The target is a surface-adhesin protein E-like domain-containing protein from Sphingomonas.

Target sequence: MRPIWMLIAVLAMPAAAAAPMPRWAAVGTGAGGGAIEIDRASLTWRAQQRVWWRIRYVPAKRDGTVEERHLELIDCRSGESAVIETVSLNGAGQVIANQRDGEELAMQRINPPTPGTTGETVVEGACRLRPPPPPPPRKRR

Starting minibinder sequence: MSPLEEYKALRALFNRYENYLMGPNPEVERKLEEIERRIEELLRRYPGEFSEEQRRAMRGSLEEVREFKEALRRR

Co-folded model of the target and the binder:
Amino acid sequence: MRPIWMLIAVLAMPAAAAAPMPRWAAVGTGAGGGAIEIDRASLTWRAQQRVWWRIRYVPAKRDGTVEERHLELIDCRSGESAVIETVSLNGAGQVIANQRDGEELAMQRINPPTPGTTGETVVEGACRLRPPPPPPPRKRR
Amino acid sequence: MSPLEEYKALRALFNRYENYLMGPNPEVERKLEEIERRIEELLRRYPGEFSEEQRRAMRGSLEEVREFKEALRRR
């Protein structure tokens, strides 16, 4: 005898919170099919970068490598780069290959990457992903 | 430099060529042949300096270098 108010449950969908940006940013796929990723934590707003990047393989390479990490000097004004350090890891996390050339040698041989290579993908991706510059300091009177 | 350290450096140098080169280049092809020869020599001359797992990985690297050289020649 009393009308039952139909409770329409309004499913208020909360505004989706922005997902945190992953530390490793995917920027492409290498010639062997491996995922190419940039370490966001190694990026700065500056033109010259010292960027960690990695390539991960599924399945592992024939030498057992599942991941290669590279430290790369990149100049975003010129688009030139050179590798400073390379590390290969197997599925157990063991280092199975490594070479550090150092920054002096890298500066001497900095070059544009060959078009269509992993090197081009890394330079373009790293330079695109740079954070904005910090605001200028306030003027003091 | 130990034989193991030399192998690891040769492997890393190959990774660098693999990541930055897509077409034929006689200088790079010569360097890849040198990498292959040097790894073969390490296995022949110093087998006791490597574990069985390391020797397996080194043979895998030789297969990869040979395939990469072939792929470059076909481009």

All structures here are predicted, and every binding outcome is computed from them rather than measured.

The first step is Glu64Ser, in the binder's third helix. Glu64 forms a salt bridge with target Lys61 and hydrogen bonds to the backbone of target Arg62 and Asp63. In this variant, the predicted bond with the target is weaker than in the starting design, which remains the running best. No reliable binding position emerges, perhaps because serine lacks glutamate's negative charge.

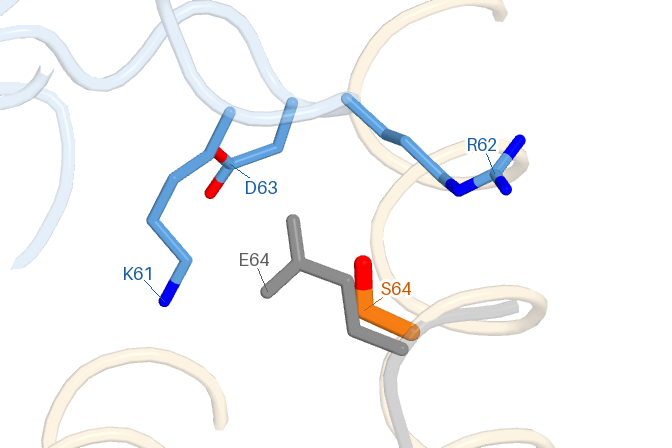
Glu64Ser, with the old side chain gray, the new one orange, and target Lys61, Arg62 and Asp63 blue. The close-ups each come from a single predicted structure, whose polar contacts are dashed; the text counts only contacts that most of the models share.

Next come Arg11Asn and Arg16Trp, in the first helix, where the arginines form salt bridges with target Asp63 and Asp101, respectively. The variant's predicted grip loosens. Its placement is uncertain, and either lost charge pair could be responsible.

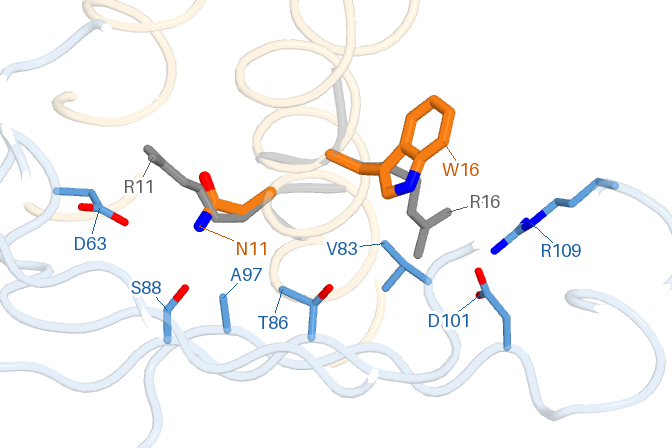
Arg11Asn and Arg16Trp overlaid on the earlier pose, near target Asp63, Val83, Ala97 and Asp101.

Step three pairs Arg11Lys with Ser61Phe. Arg11 rests against target Asp63 and Ala97, while Ser61, in the third helix, only grazes that aspartate. Against the target, the pair is expected to make a worse binder. The complex cannot be modelled with confidence. Lysine keeps the charge, so arginine's shape may matter, or phenylalanine may fit poorly.

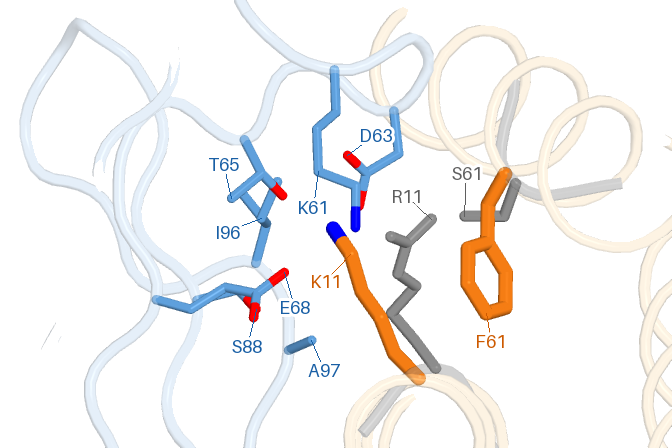
Arg11Lys and Ser61Phe overlaid on the earlier pose, near target Lys61, Asp63 and Ala97.

Glu63Tyr and Glu64Gln replace third-helix acids that pair with target Arg62 and Lys61, respectively. Modelled with the target, this variant seems a weaker binder. It finds no dependable position, plausibly because neutral side chains complement this basic patch less well.

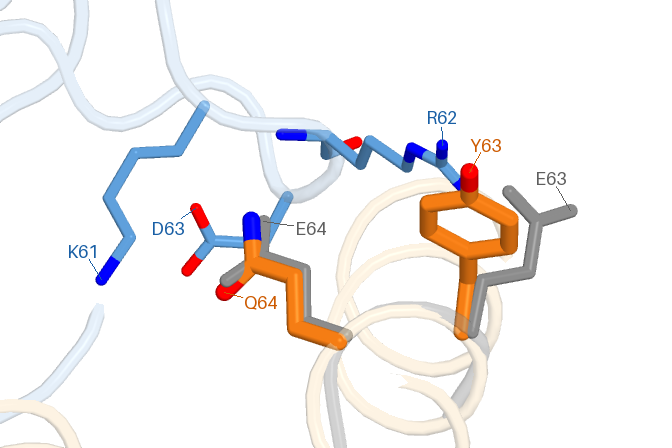
Glu63Tyr and Glu64Gln overlaid on the earlier pose, beside target Lys61, Arg62 and Asp63.

Step five combines Asn19Glu with Glu64Trp. Asn19, at the end of the first helix, hydrogen bonds to target Glu68 and His70, and Glu64 pairs with target Lys61. The prediction is weakened binding relative to the running best. The new contacts are uncertain, but placing an acid beside target Glu68 and removing one beside Lys61 could each be costly.

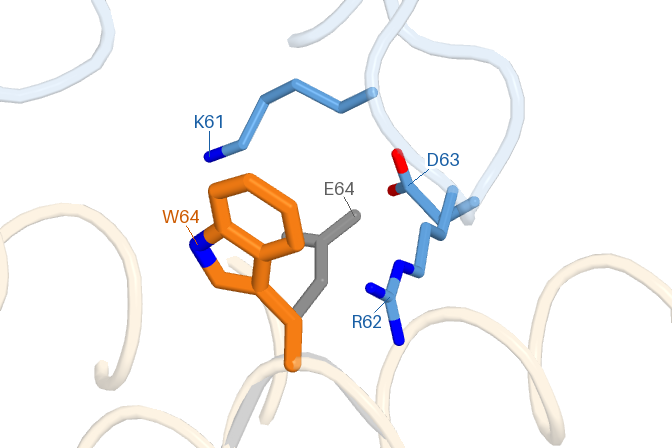
Glu64Trp overlaid on the earlier pose, beside target Lys61, Arg62 and Asp63.

Ser61Ala removes the hydroxyl from a residue that just brushes target Asp63. The computed bond with the target is weaker than in the running best. No trustworthy arrangement results, and so faint a contact does not explain the loss.

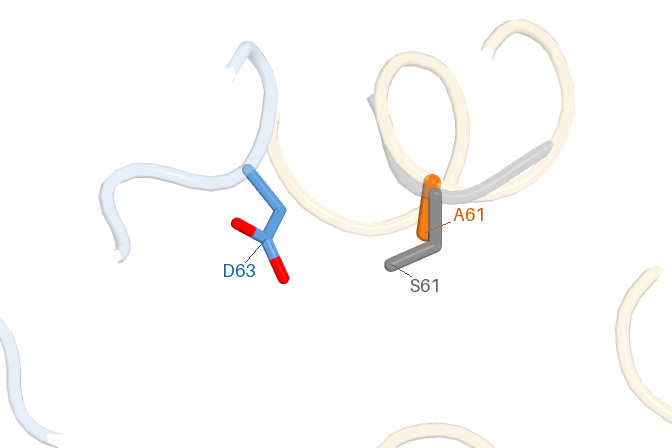
Ser61Ala beside target Asp63.

Step seven, Tyr20His, lies in the loop after the first helix. Tyr20 leans on target Val83 and Gly119 and hydrogen bonds to target Glu72 and, through its backbone, Thr114. The modelled grip tightens greatly, and this variant becomes the running best. His20 keeps those hydrogen bonds but gives up the packing, while binder Lys8 gains a hydrogen bond to the backbone of target Val95. The smaller ring may supply the same polar contacts with less crowding.

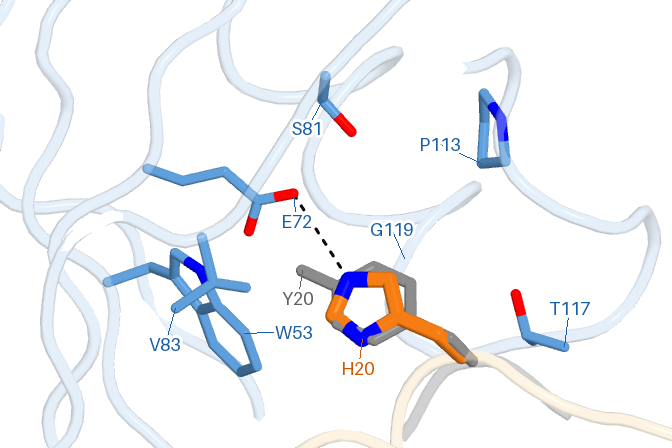
Tyr20His among target Trp53, Glu72, Val83 and Gly119.

With His20 carried forward, Ala9His and Arg11Tyr alter the first helix. Ala9 lightly touches target Asn98 and Gln99, and Arg11 pairs with target Asp63. Together they are predicted to make a far worse binder. The binding position is unresolved, and the lost salt bridge and the added bulk are both possible causes.

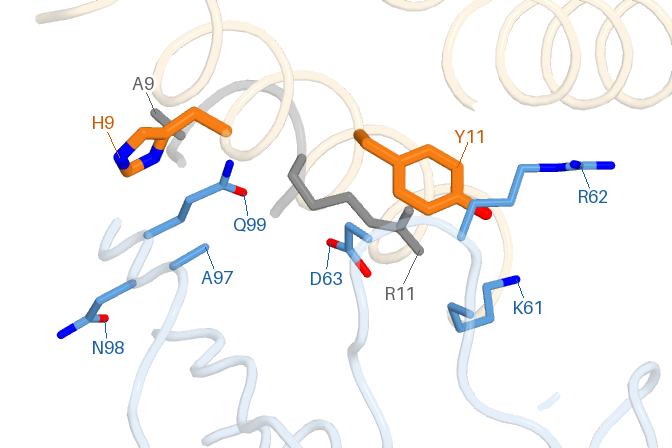
Ala9His and Arg11Tyr near target Asp63, Ala97, Asn98 and Gln99.

Step nine makes the loop substitutions His20Asn and Ser51Thr. His20 hydrogen bonds to target Glu72 and Thr114, whereas Ser51 has no lasting contact with the target. In the modelled complex this seems a stronger binder, and both substitutions enter the running best. Asn20 now lies against target Thr117, and binder Leu21 settles onto target Trp53, His70 and Val83. Binder Asn19 loses its packing with Trp53 and its hydrogen bonds to target His70 and Thr118. Trading polar contacts for hydrophobic packing may explain the gain. Thr51 makes no consistent contact either, although its contribution cannot be separated.

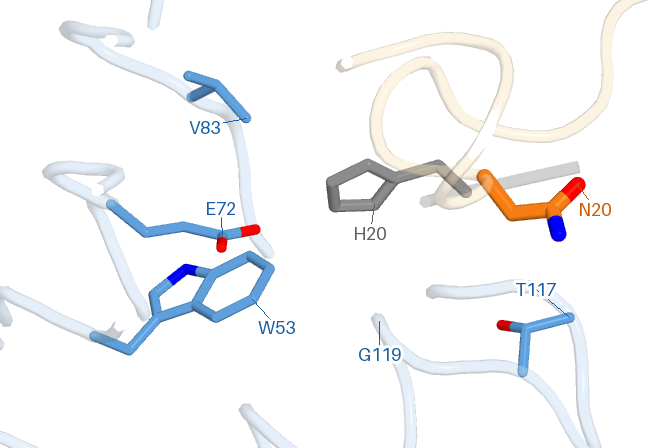
His20Asn among target Trp53, Glu72, Val83 and Thr117.

Arg11Asn and Glu64Ile replace the salt-bridge partners of target Asp63 and Lys61. Predicted binding is greatly weakened relative to the running best. The binder has no convincing placement, possibly because both helices lose a charged hold on the same target loop.

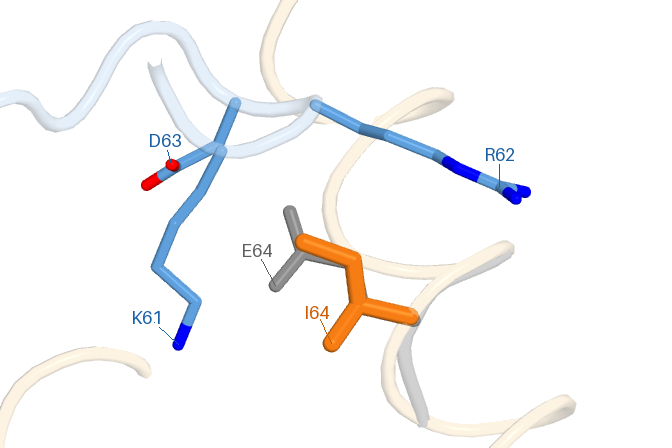
Glu64Ile overlaid on the earlier pose, beside target Lys61, Arg62 and Asp63.

Step eleven, Leu21Ser, changes the loop residue nestled against target Trp53, His70 and Val83. The predicted bond is far weaker than in the running best. Ser21 keeps no regular contact, the binder shifts, and its Asn20 leaves target Thr117. A small polar side chain probably cannot cover this largely nonpolar patch as leucine does.

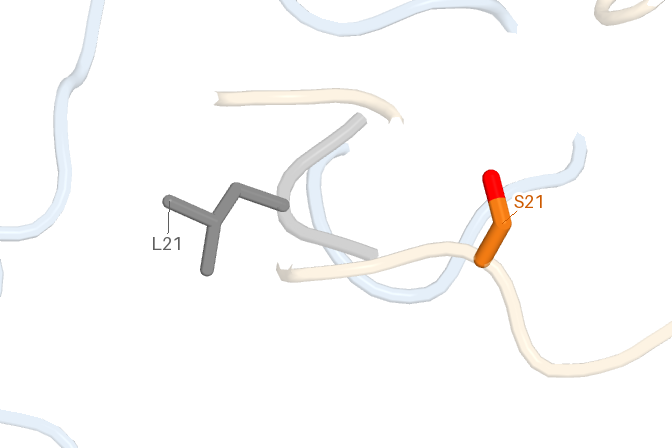
Leu21Ser, with the old binder overlaid on the new pose and no target residue near enough to draw.

Pro24Ile comes next, with Glu67Trp. Pro24, in the binder's loop, skims target Pro112, while Glu67, in the third helix, forms a salt bridge with target Arg62. The computed grip loosens sharply. With no reliable structure to inspect, a lost charge pair and a less rigid loop are both candidate explanations.

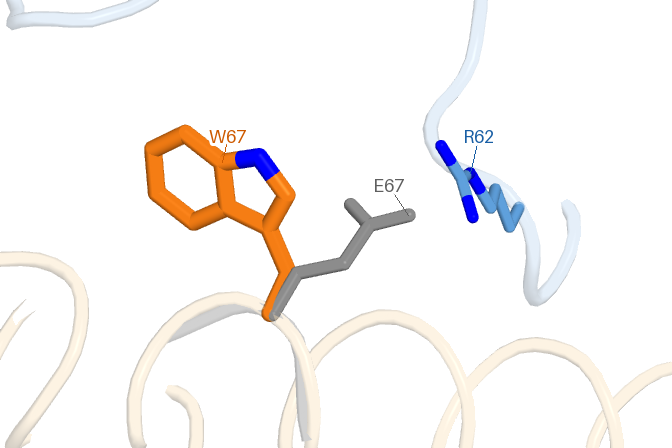
Glu67Trp overlaid on the earlier pose, beside target Arg62.

Step thirteen joins Arg16Ala to Glu67Asp. In the running best, Arg16 touches target Val83, hydrogen bonds to Thr86 and the Gln99 backbone, and pairs with Asp101. Binder Glu67 pairs with target Arg62. The combination is expected to make a much worse binder. Its position is unclear. Alanine cannot reproduce arginine's polar network, which is a likely cost, though the shorter acid may also contribute.

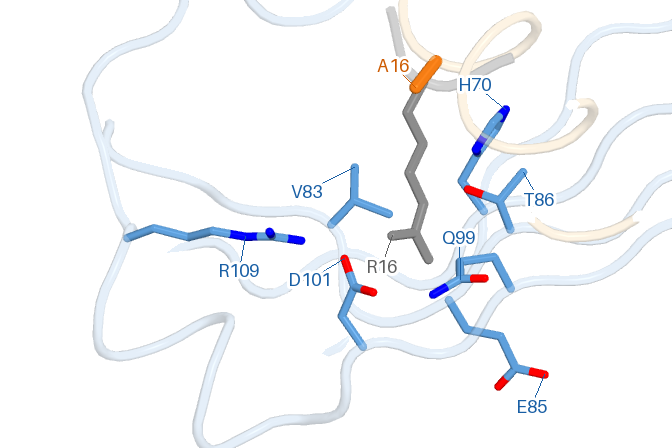
Arg16Ala near target Val83, Thr86, Gln99 and Asp101.

Asn19Phe and Leu21Phe introduce aromatic rings where Asn19 hydrogen bonds to target Glu68 and Leu21 covers target Trp53, His70 and Val83. Modelled in complex, this variant seems a far weaker binder. Phe19 takes over Trp53 and His70 and makes backbone hydrogen bonds with target Thr118 and Gly119, while Phe21 scarcely reaches target Thr114 and Thr117. Binder Asn20 trades its Thr117 contact for a backbone hydrogen bond to Thr114. Positions 19 and 21 may compete for one patch that leucine at 21 fills better.

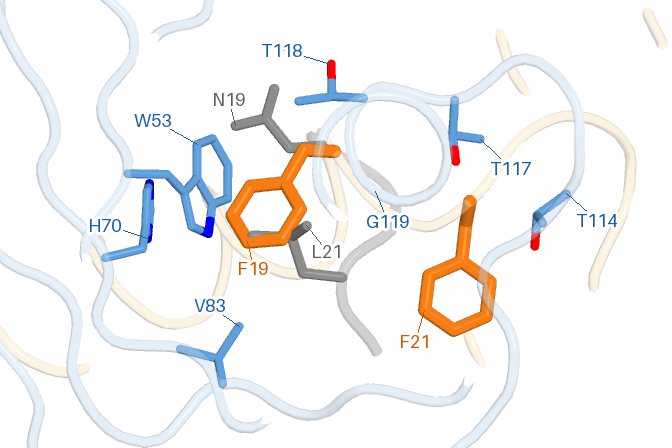
Asn19Phe and Leu21Phe among target Trp53, His70, Val83, Thr117 and Thr118.

Step fifteen makes the charge-preserving substitutions Lys8Arg and Glu64Asp. Lys8, in the first helix, lies along target Ile96 and Ala97 and shares a backbone hydrogen bond with Asn98, while Glu64 pairs with target Lys61. The prediction is improved binding, and both join the running best. Arg8 keeps lysine's contacts and adds a hydrogen bond to the backbone of target Val95. Asp64 moves its salt bridge to target Arg62 and still bonds to that residue's backbone. Either arginine's extra hydrogen-bonding capacity or the shorter acid's new pairing could account for the gain.

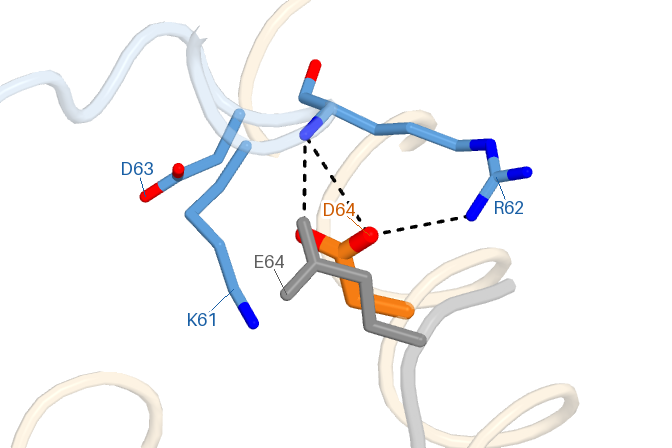
Glu64Asp beside target Lys61, Arg62 and Asp63.

Arg11His and Arg16His replace the arginines paired with target Asp63 and Asp101. The modelled bond with the target is far weaker than in the running best. No credible binding position appears, probably because histidine, shorter and mostly neutral, is a poor stand-in at one or both salt bridges.

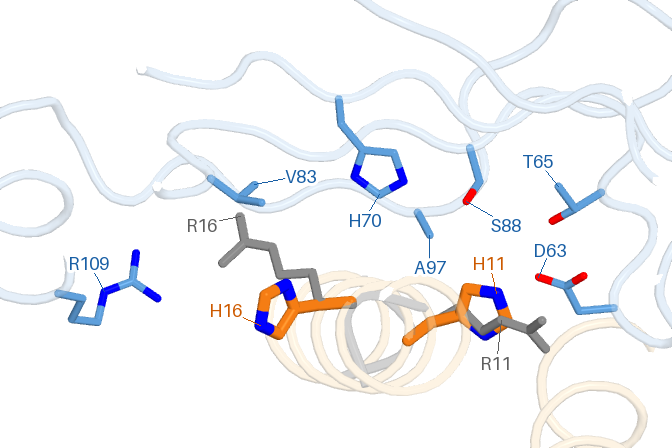
Arg11His and Arg16His overlaid on the earlier pose, near target Asp63, Val83, Ala97 and Arg109.

The best design overall carries Lys8Arg, Tyr20Asn (by way of histidine), Ser51Thr and Glu64Asp. Its interface is modelled with confidence, and it is predicted to bind far better than the start.

Final sequence: MSPLEEYRALRALFNRYENNLMGPNPEVERKLEEIERRIEELLRRYPGEFTEEQRRAMRGSLEDVREFKEALRRR

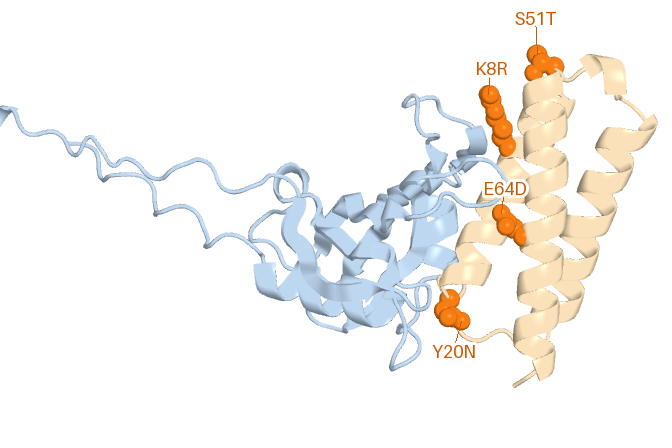
The final complex, with the target pale blue, the binder pale orange and the side chains that differ from the start as orange spheres.

The predictions favor a binder that holds this target with its first helix, the following loop and its third helix. On the first helix, they favor arginines at 11 and 16, facing target Asp63 and Asp101, and a long basic side chain at 8, along target Ile96 and Ala97. Binder Ala12, Asn15 and Glu18 also make contact but are never varied. In the loop, the preference is for leucine at 21, against target Trp53, His70 and Val83, preceded by a polar residue smaller than tyrosine at 20. The third helix does best with acids at 63, 64 and 67, facing the target's Lys61 and Arg62 loop.

The changes to avoid are neutralizing those acids, replacing Arg11 or Arg16, making position 21 small and polar, and putting aromatic rings at both 19 and 21. Asn19 and Ser61 are also best left alone, the latter for no reason the contacts reveal. Only positions 20, 21, 61 and 64 are tested singly, so the other preferences rest on paired substitutions and are less certain.